Q: The target is a GIY-YIG domain-containing protein: MQKEYSVYMMTNERNTVIYTGVTNDLERRVYEHKQKITKGFTRRYNICKLIYTEYFSDINEAIAREKQIKAGSRKNKEQLIRDFNPKWKDLSDAL

The starting nanobody, numbered sequentially along its chain, is: AVQLQASGGGFVQPGGSLRLSCAASGFTSSILAMGWFRQAPGKEREFVSAINRLVGTTYYADSVKGRFTISRDNSKNTVYLQMNSLRAEDTATYYCAAIRTLAIRDRGAYSYWGQGTQVTVSS

Backbone model:
């Protein structure tokens, strides 16, 4: 079975807050965020839309990419989103 | 693993049109985008076009903008390249490819490649 890791970004309804994460099960993790099962930042700010993802077979590459994105400015994150998902659509329906 | 099957190449006169198809099978849920590269004799394989699988954002090389249109049918895991106003310089082997990351224009970042299909534009 092929192992898969996702680096993703999610946002709130008004697109004002961006959360970056890494997971080995993107569908479940997105469901958990939408149901407010998670604690902390994502629950506090009603993070609900998946707006960006990349896939990796190597966990170390995924973690490094997540750290790179987290370290970037909001403008840097917006550029990635604009290039991939310019309308900021919720990608969870396409998973 | 993902398998890519390209089709639709052929001979066409300058100004003519062709439509390429690329069907993906296997573990396709990991594919972020699919697209096309081409290689003319004596040249390196170059990016032509791609479309992301999740929301349909399209990408084009400058040399084909306005003449080529990429589209998708996710129910069939298939992408199409409509090539209009073809020129002799479009003559090349066209390769379908799939990528898992956002480096859409970077040939080296593509994880899966199909066999080529020949497009020849000649009088």
């Amino acid at each position: 079975m092929q192992k898969e890791y996702s680096v993703y970004m999610m946002t709130n309804e008004r697109n004002t807050v961006i959360y970056t994460g890494v997971t080995n099960d993107l569908e479940r993790r997105v469901y958990e965020h939408k149901q407010k099962i998670t604690k902390g930042f994502t629950r506090r700010y009603n993070i609900c839309k998946l707006i960006y993802t990349e896939y990796f077979s190597d966990i170390n590459e995924a973690i490094a990419r997540e750290k790179q994105i987290k370290a970037g400015s909001r403008k840097n994150k917006e550029q990635l989103i604009r290039d991939f998902n310019p309308k900021w659509k919720d990608l969870s329906d396409a998973l | 693993a993902v398998q890519l099957q390209a089709s639709g190449g052929g001979f066409v006169q300058p100004g003519g049109s062709l439509r390429l198809s690329c069907a993906a099978s296997g573990f396709t849920s990991s594919i972020l985008a699919m697209g096309w590269f081409r290689q003319a004799p004596g040249k390196e394989r170059e990016f032509v076009s791609a479309i992301n699988r999740l929301v349909g954002t399209t990408y084009y090389a400058d040399s084909v903008k306005g003449r080529f249109t990429i589209s998708r049918d996710n129910s069939k895991n298939t992408v199409y390249l409509q090539m209009n106003s073809l020129r002799a310089e479009d003559t090349a082997t066209y390769y379908c490819a799939a990528i898992r990351t956002l480096a859409i224009r970077d040939r080296g970042a593509y994880s899966y490649w199909g066999q080529g299909t020949q497009v020849t534009v000649s009088s």

A: All structures and effects on binding here are computed predictions, not measurements.

Q: The first trial makes S29K, N52D and T101I in the binder. What do the original residues touch, and what happens?

A: Ser29 grazes target Tyr55, Asn52 rests on target Phe84 and hydrogen-bonds to its backbone, and Thr101 lies against target Phe56. The variant is predicted to bind far more weakly than the start, which remains the parent. No reliable complex emerges, so no single swap can be blamed.

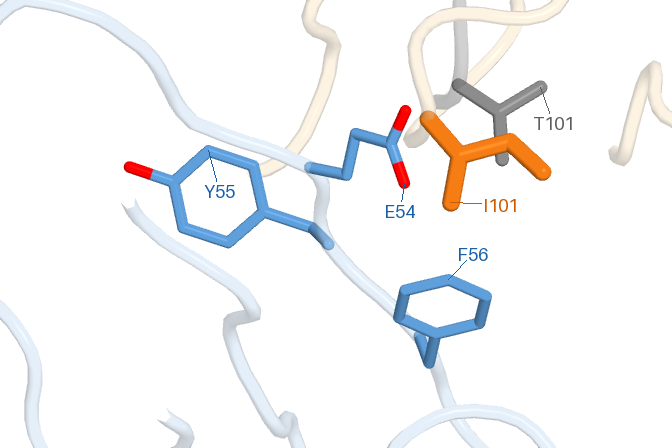
T101I beside target Glu54, Tyr55 and Phe56, with the old side chain gray, the new one orange and target residues blue. These views use one predicted model apiece and draw its polar contacts as dashes; some don't hold up in repeat predictions, and the text doesn't count them.

Q: What about S30G with R100S?

A: Ser30 brushes target Glu4 and Tyr55, while Arg100 in CDR3 forms a salt bridge with that glutamate and pairs backbones with that tyrosine. This trial scores far below the parent. Its placement is uncertain, but serine cannot supply the salt bridge, a plausible cost.

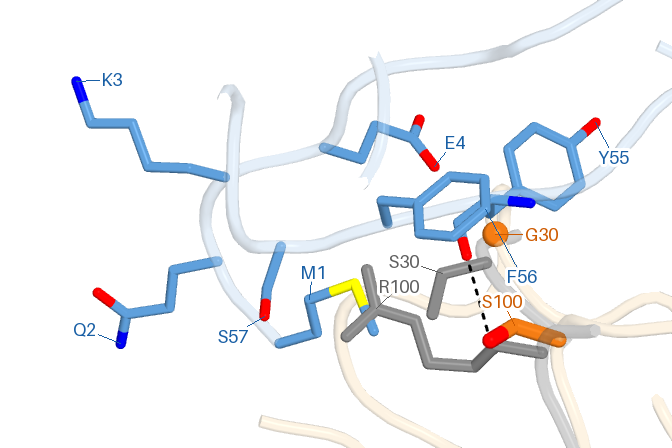
R100S and S30G near target Glu4, Tyr55 and Phe56.

Q: How do F27I, R53F and Y112F fare?

A: All three original residues touch lightly: Phe27 at target Gln2 and Glu4, Arg53 at target Tyr55 and Ala94, and Tyr112 at target Gln2. The variant is predicted to bind far worse and has no dependable placement. Such faint contacts don't explain the loss.

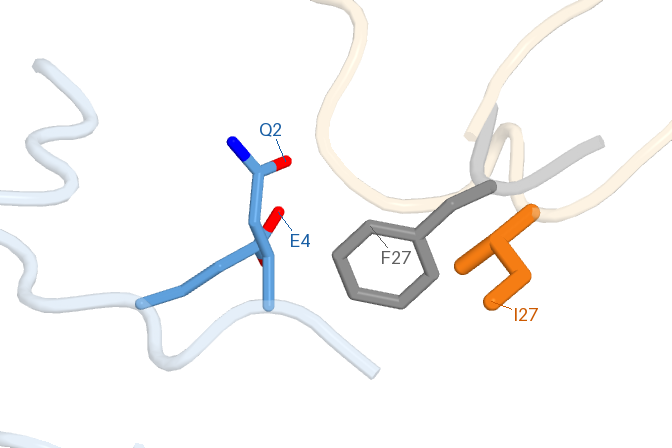
F27I near target Gln2 and Glu4.

Q: And L32Y, N52W and L54M?

A: All three positions meet target Phe84. Leu32 in CDR1 also touches target Thr53 and Tyr55, and Leu54 in CDR2 reaches target Leu91 and Ala94. Predicted binding is much weaker, with no trustworthy structure. Two added rings may crowd the space around the phenylalanine.

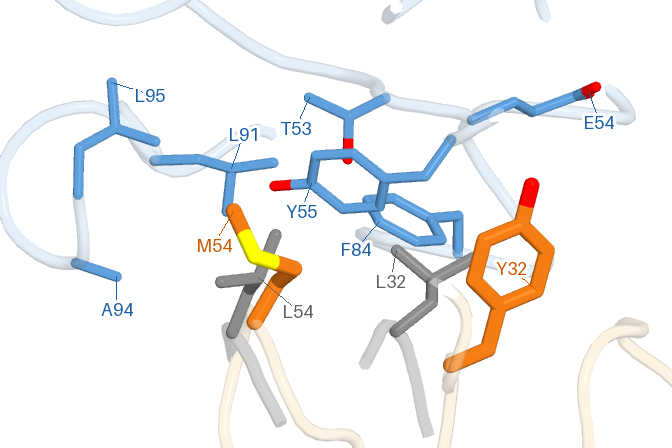
L54M and L32Y among target Tyr55, Phe84 and Leu91.

Q: What do T57N, T101I and L102N do?

A: Thr57 hydrogen-bonds to the target's Phe84 backbone and touches its Pro86. Thr101 meets target Phe56, and Leu102 lies against target Tyr52, Glu54 and Phe84. This variant is predicted to bind far more tightly and becomes the parent.

Asn57 bonds to the target's Asp83 backbone instead, still touching the proline, and Ile101 adds contact with target Glu54. Asn102 keeps leucine's neighbors while hydrogen-bonding to target Tyr52 and, through its own backbone, to target Glu54. Binder Arg100 gains packing and a hydrogen bond at target Phe56, though binder Leu54 leaves target Phe84. CDR3 probably matches this partly polar strand better, but no swap is isolated.

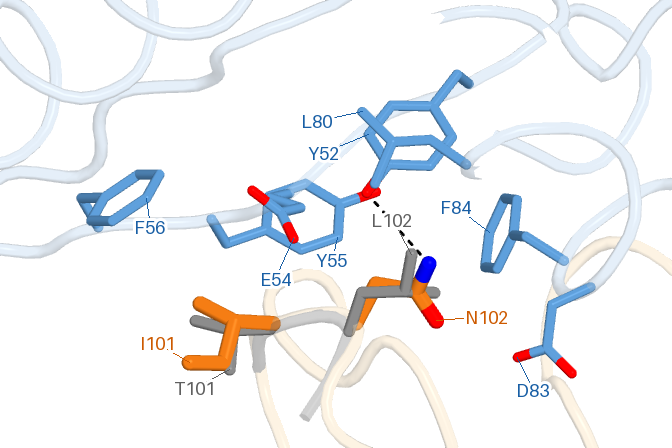
L102N and T101I along target Tyr52, Glu54 and Phe56.

Q: What comes of L32T with N52I?

A: Leu32 covers target Thr53, Tyr55 and Phe84, and binder Asn52 leans on that same phenylalanine. The pair scores far below the parent, without a credible complex. Both replacements branch close to the backbone and may fit this patch poorly.

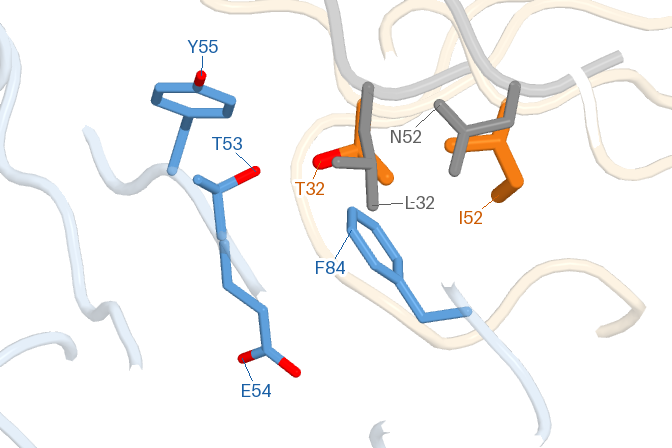
L32T and N52I near target Thr53, Tyr55 and Phe84.

Q: And L54Y with I101Y?

A: Leu54 nestles among target Leu91, Ala94 and Leu95, while Ile101 meets target Glu54 and Phe56. The variant is predicted to bind much worse. Its arrangement is unresolved, but tyrosine could be too bulky at either site.

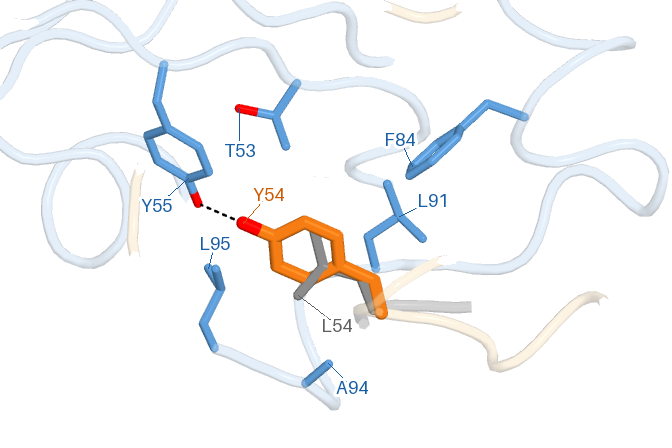
L54Y beside target Leu91, Ala94 and Leu95.

Q: What follows from I31T and N102P?

A: Ile31 only skims target Tyr55, whereas Asn102 hydrogen-bonds to target Tyr52 and Glu54. Binding is predicted to be far weaker, with no clear docking. Proline lacks both a backbone NH and a polar side chain, so it probably forfeits those bonds.

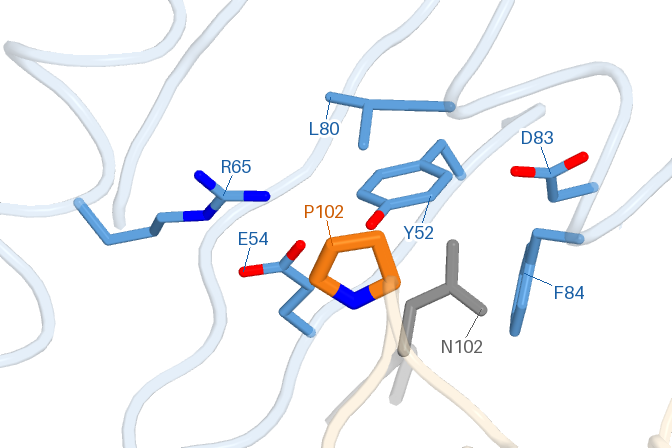
N102P near target Tyr52, Glu54 and Phe84.

Q: How about S30F, N52D and V55L?

A: Ser30 touches target Glu4, Asn52 target Phe84, and Val55 target Asn85 and Leu91. The trial scores far below the parent and yields no firm structure. Aspartate may be a liability, since it puts a charge against an aromatic ring and removes asparagine's hydrogen-bond donor.

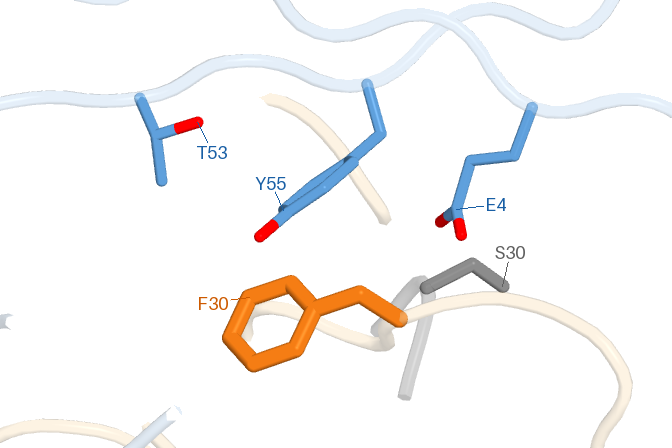
S30F near target Glu4 and Tyr55.

Q: What happens with S30Y and V55A?

A: Again Ser30 starts against target Glu4, and Val55 against target Asn85 and Leu91. This pair is predicted to bind better and is carried forward as the parent. Tyr30 spans target Glu4 and Tyr55. Ala55 gives up target Leu91 but keeps Asn85, and its backbone hydrogen-bonds to target Lys89. Binder Arg100 loses its packing against target Phe56. The ring may add useful surface, or the smaller alanine may let CDR2 settle against the target loop.

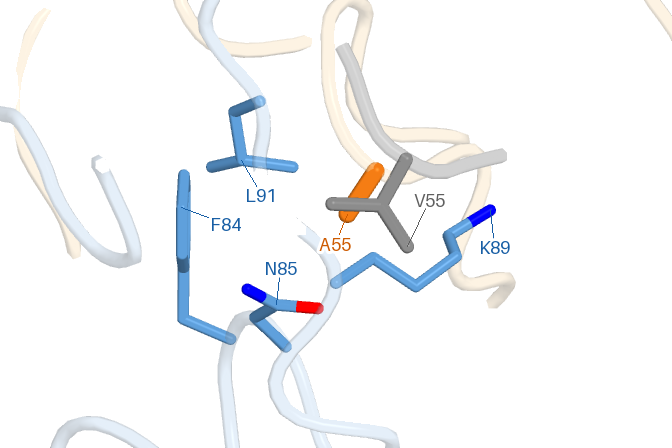
V55A beside target Asn85, Lys89 and Leu91.

Q: And Y30S, A55V and R107K?

A: Tyr30 and Ala55 hold the contacts just described, and binder Arg107 has no lasting target partner. The variant is predicted to bind worse than the parent. Ser30 only grazes target Glu4 and Tyr55. Val55 regains target Leu91 but lacks the bond to Lys89, and binder Leu54 loses that leucine. This supports the tyrosine and alanine pair without separating their contributions.

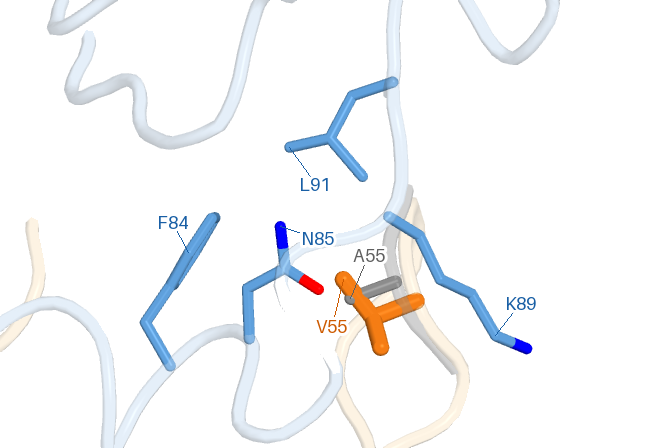
A55V beside target Asn85, Lys89 and Leu91.

Q: Where does N52E with I101T land?

A: Asn52 hydrogen-bonds to the target's Phe84 backbone, and Ile101 rests on target Phe56. It scores far below the parent, with no convincing placement. Threonine at 101 is compatible with the starting complex, so suspicion leans toward glutamate, which cannot donate to a backbone carbonyl.

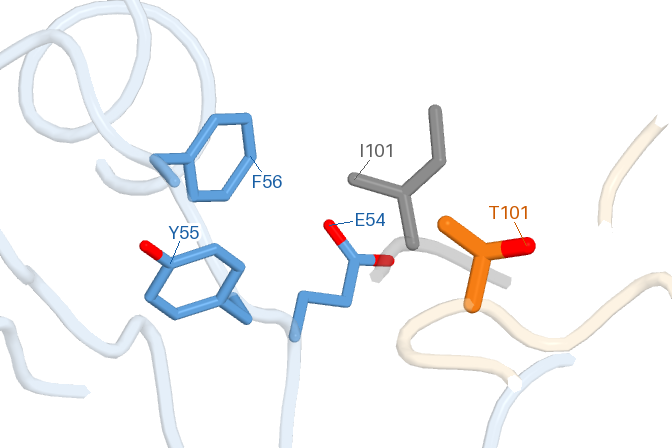
I101T near target Glu54 and Phe56.

Q: What about A55N, Y59W and I101Y?

A: Ala55 contacts target Asn85 and Lys89, Tyr59 hydrogen-bonds to the target's Asp83 backbone, and Ile101 touches target Phe56. The variant is predicted to bind far more weakly. Its contacts are uncertain, but every swap adds bulk, so crowding is plausible.

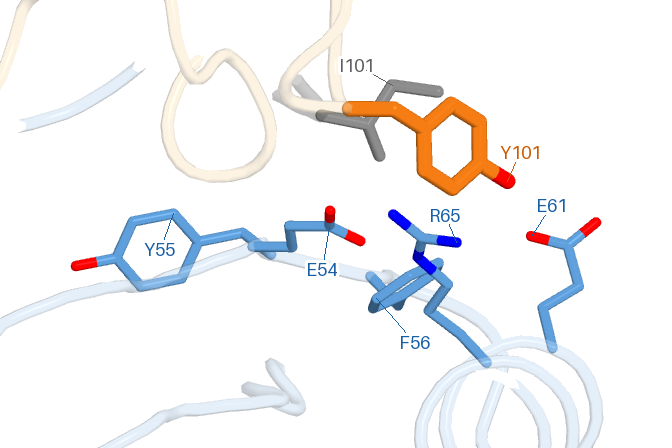
I101Y near target Glu54, Phe56 and Arg65.

Q: How do L32F and I101V compare with the parent?

A: Leu32 sits against target Thr53, Tyr55 and Phe84, and Ile101 against target Phe56. The pair is predicted to bind far worse. Val101 keeps its partner, while Phe32 retains target Phe84 but trades Thr53 and Tyr55 for Glu54. Leucine's shape seems to matter beyond its hydrophobicity, though the shorter valine may contribute.

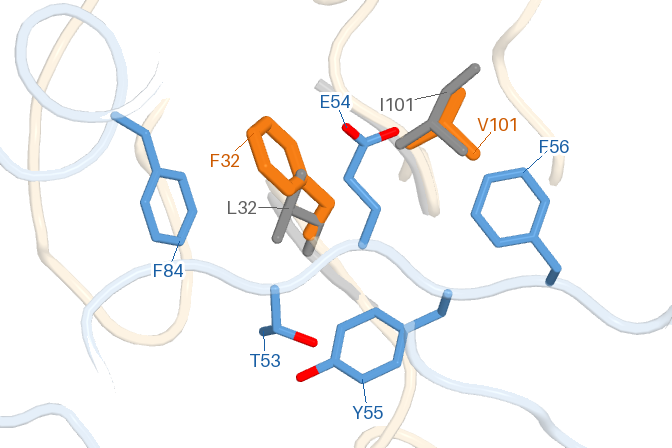
L32F and I101V among target Thr53, Tyr55, Phe56 and Phe84.

Q: And L54Y with N102M?

A: Leu54 touches target Leu91, Ala94 and Leu95, and Asn102 bonds to target Tyr52 and Glu54. The result scores far below the parent. Tyr54 leaves target Leu95, reaching Thr53 and hydrogen-bonding to Tyr55. Met102 adds packing against target Asp83 and Phe84 but lacks the bond to Tyr52, and binder Ala55 loses its bond to target Lys89. The new contacts apparently cannot repay those lost.

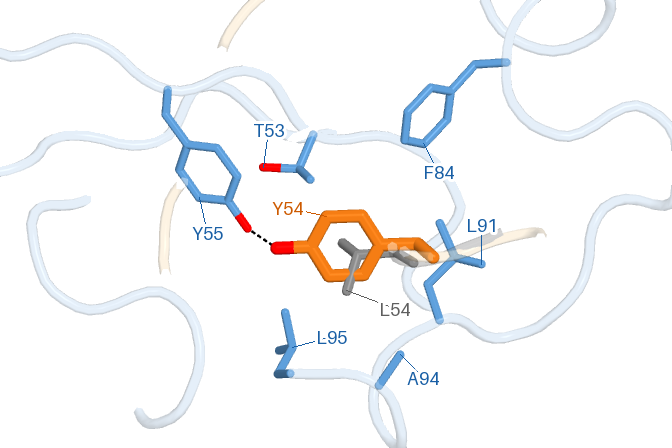
L54Y among target Thr53, Tyr55, Leu91 and Ala94.

Q: What do R53Y, A55T and Y59N bring?

A: Each original residue makes a hydrogen bond: Arg53 to target Tyr55, Ala55 to target Lys89, and Tyr59 to the target's Asp83 backbone. Predicted binding is much worse, and the complex is poorly defined. Disturbing several CDR2 bonds at once is a possible cause.

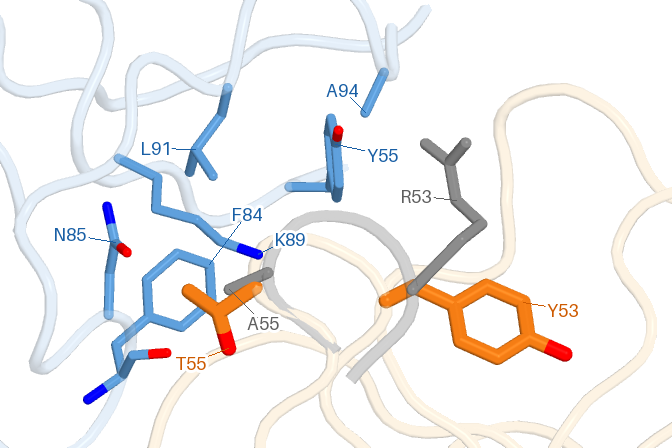
A55T and R53Y, overlaid on the parent's pose, near target Tyr55, Asn85 and Lys89.

Q: What about Y59N paired with N102I?

A: Tyr59 bonds to the target's Asp83 backbone, and Asn102 to target Tyr52 and Glu54. This variant is predicted to bind far more weakly and cannot be placed reliably. Asparagine may fall short of tyrosine's reach, and isoleucine's side chain cannot hydrogen-bond.

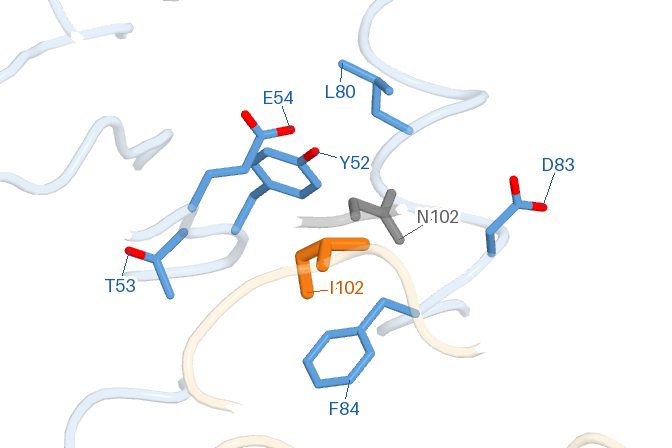
N102I near target Tyr52, Glu54 and Phe84.

Q: And N52I with N102K?

A: Asn52 bonds to the target's Phe84 backbone, while Asn102 engages target Tyr52 and Glu54. The trial scores far below the parent, leaving the geometry in doubt. Compact amides probably suit these sites better, even with a glutamate near the new lysine.

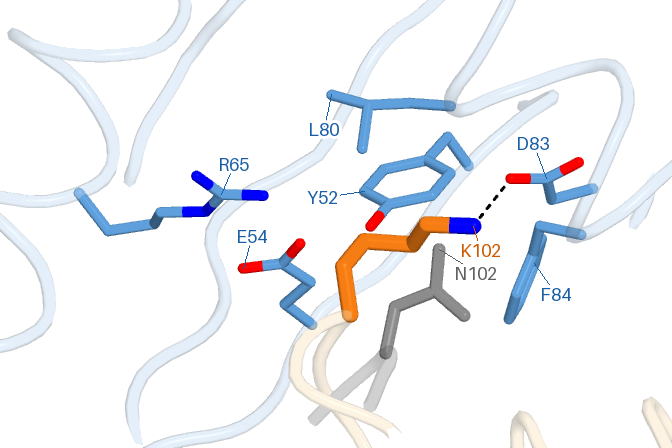
N102K near target Tyr52, Glu54 and Asp83.

Q: How do S29K and N57T fare?

A: Ser29 lightly touches target Tyr55, and Asn57 bonds to the target's Asp83 backbone while resting on its Pro86. The variant is predicted to bind more tightly and becomes the parent. Lys29 forms a salt bridge with Glu27 on a target helix. Thr57 keeps the proline contact and bonds to the target's Phe84 backbone again, and binder Tyr59 gains packing against target Asp83. The salt bridge may help, though its effect is not isolated. S29K also appears in the first trial, which suggests that loss came from N52D or the different parent.

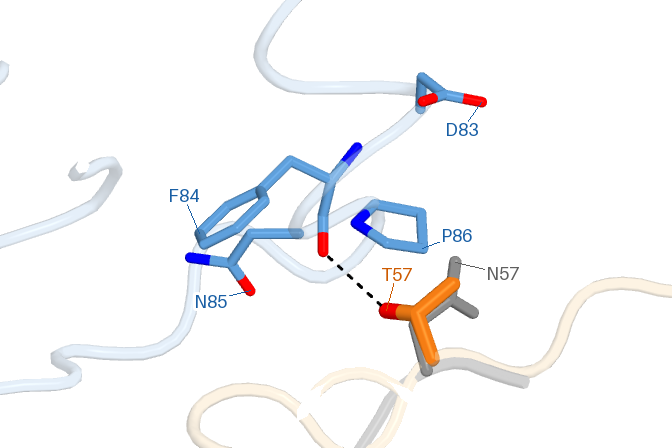
N57T beside target Asp83, Phe84 and Pro86.

Q: Which design is best overall?

A: This last parent, carrying S29K, S30Y, V55A, T101I and L102N, has a confidently modelled interface and is predicted to bind far better than the start: AVQLQASGGGFVQPGGSLRLSCAASGFTKYILAMGWFRQAPGKEREFVSAINRLAGTTYYADSVKGRFTISRDNSKNTVYLQMNSLRAEDTATYYCAAIRINAIRDRGAYSYWGQGTQVTVSS

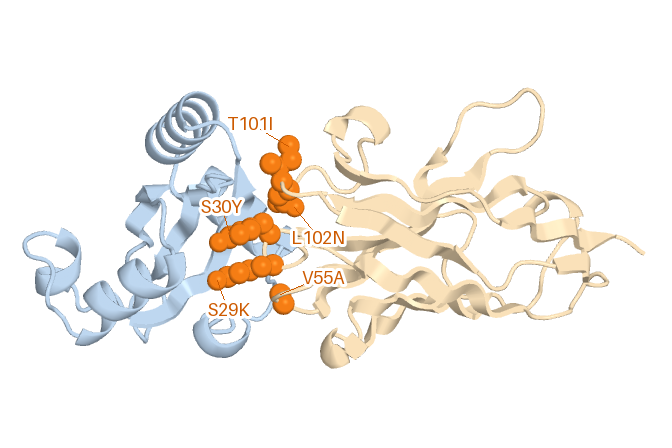
The whole final complex, with the target pale blue, the binder pale orange and side chains that differ from the start as orange spheres.

Q: What does this target want from a binder?

A: Along the target strand from Tyr52 to Phe56, the predictions favor a CDR3 with positive Arg100 pairing backbones and reaching target Glu4, hydrophobic Ile101 against target Phe56, and small, polar Asn102 bonding to target Tyr52 and Glu54.

They favor leucines at binder positions 32 and 54 for the hydrophobic surface around target Phe84 and Leu91. Binder Asn52, Thr57 and Tyr59 offer hydrogen bonds to the target backbone at Asp83 and Phe84, with a small Ala55 alongside. In CDR1, they favor positive Lys29 near target Glu27 and aromatic Tyr30 over target Glu4 and Tyr55.

They disfavor variants that put rings at binder positions 32, 54 or 101, or that replace Asn52, Arg53, Tyr59, Arg100 or Asn102. Because every trial combines swaps, each single-position preference remains an inference.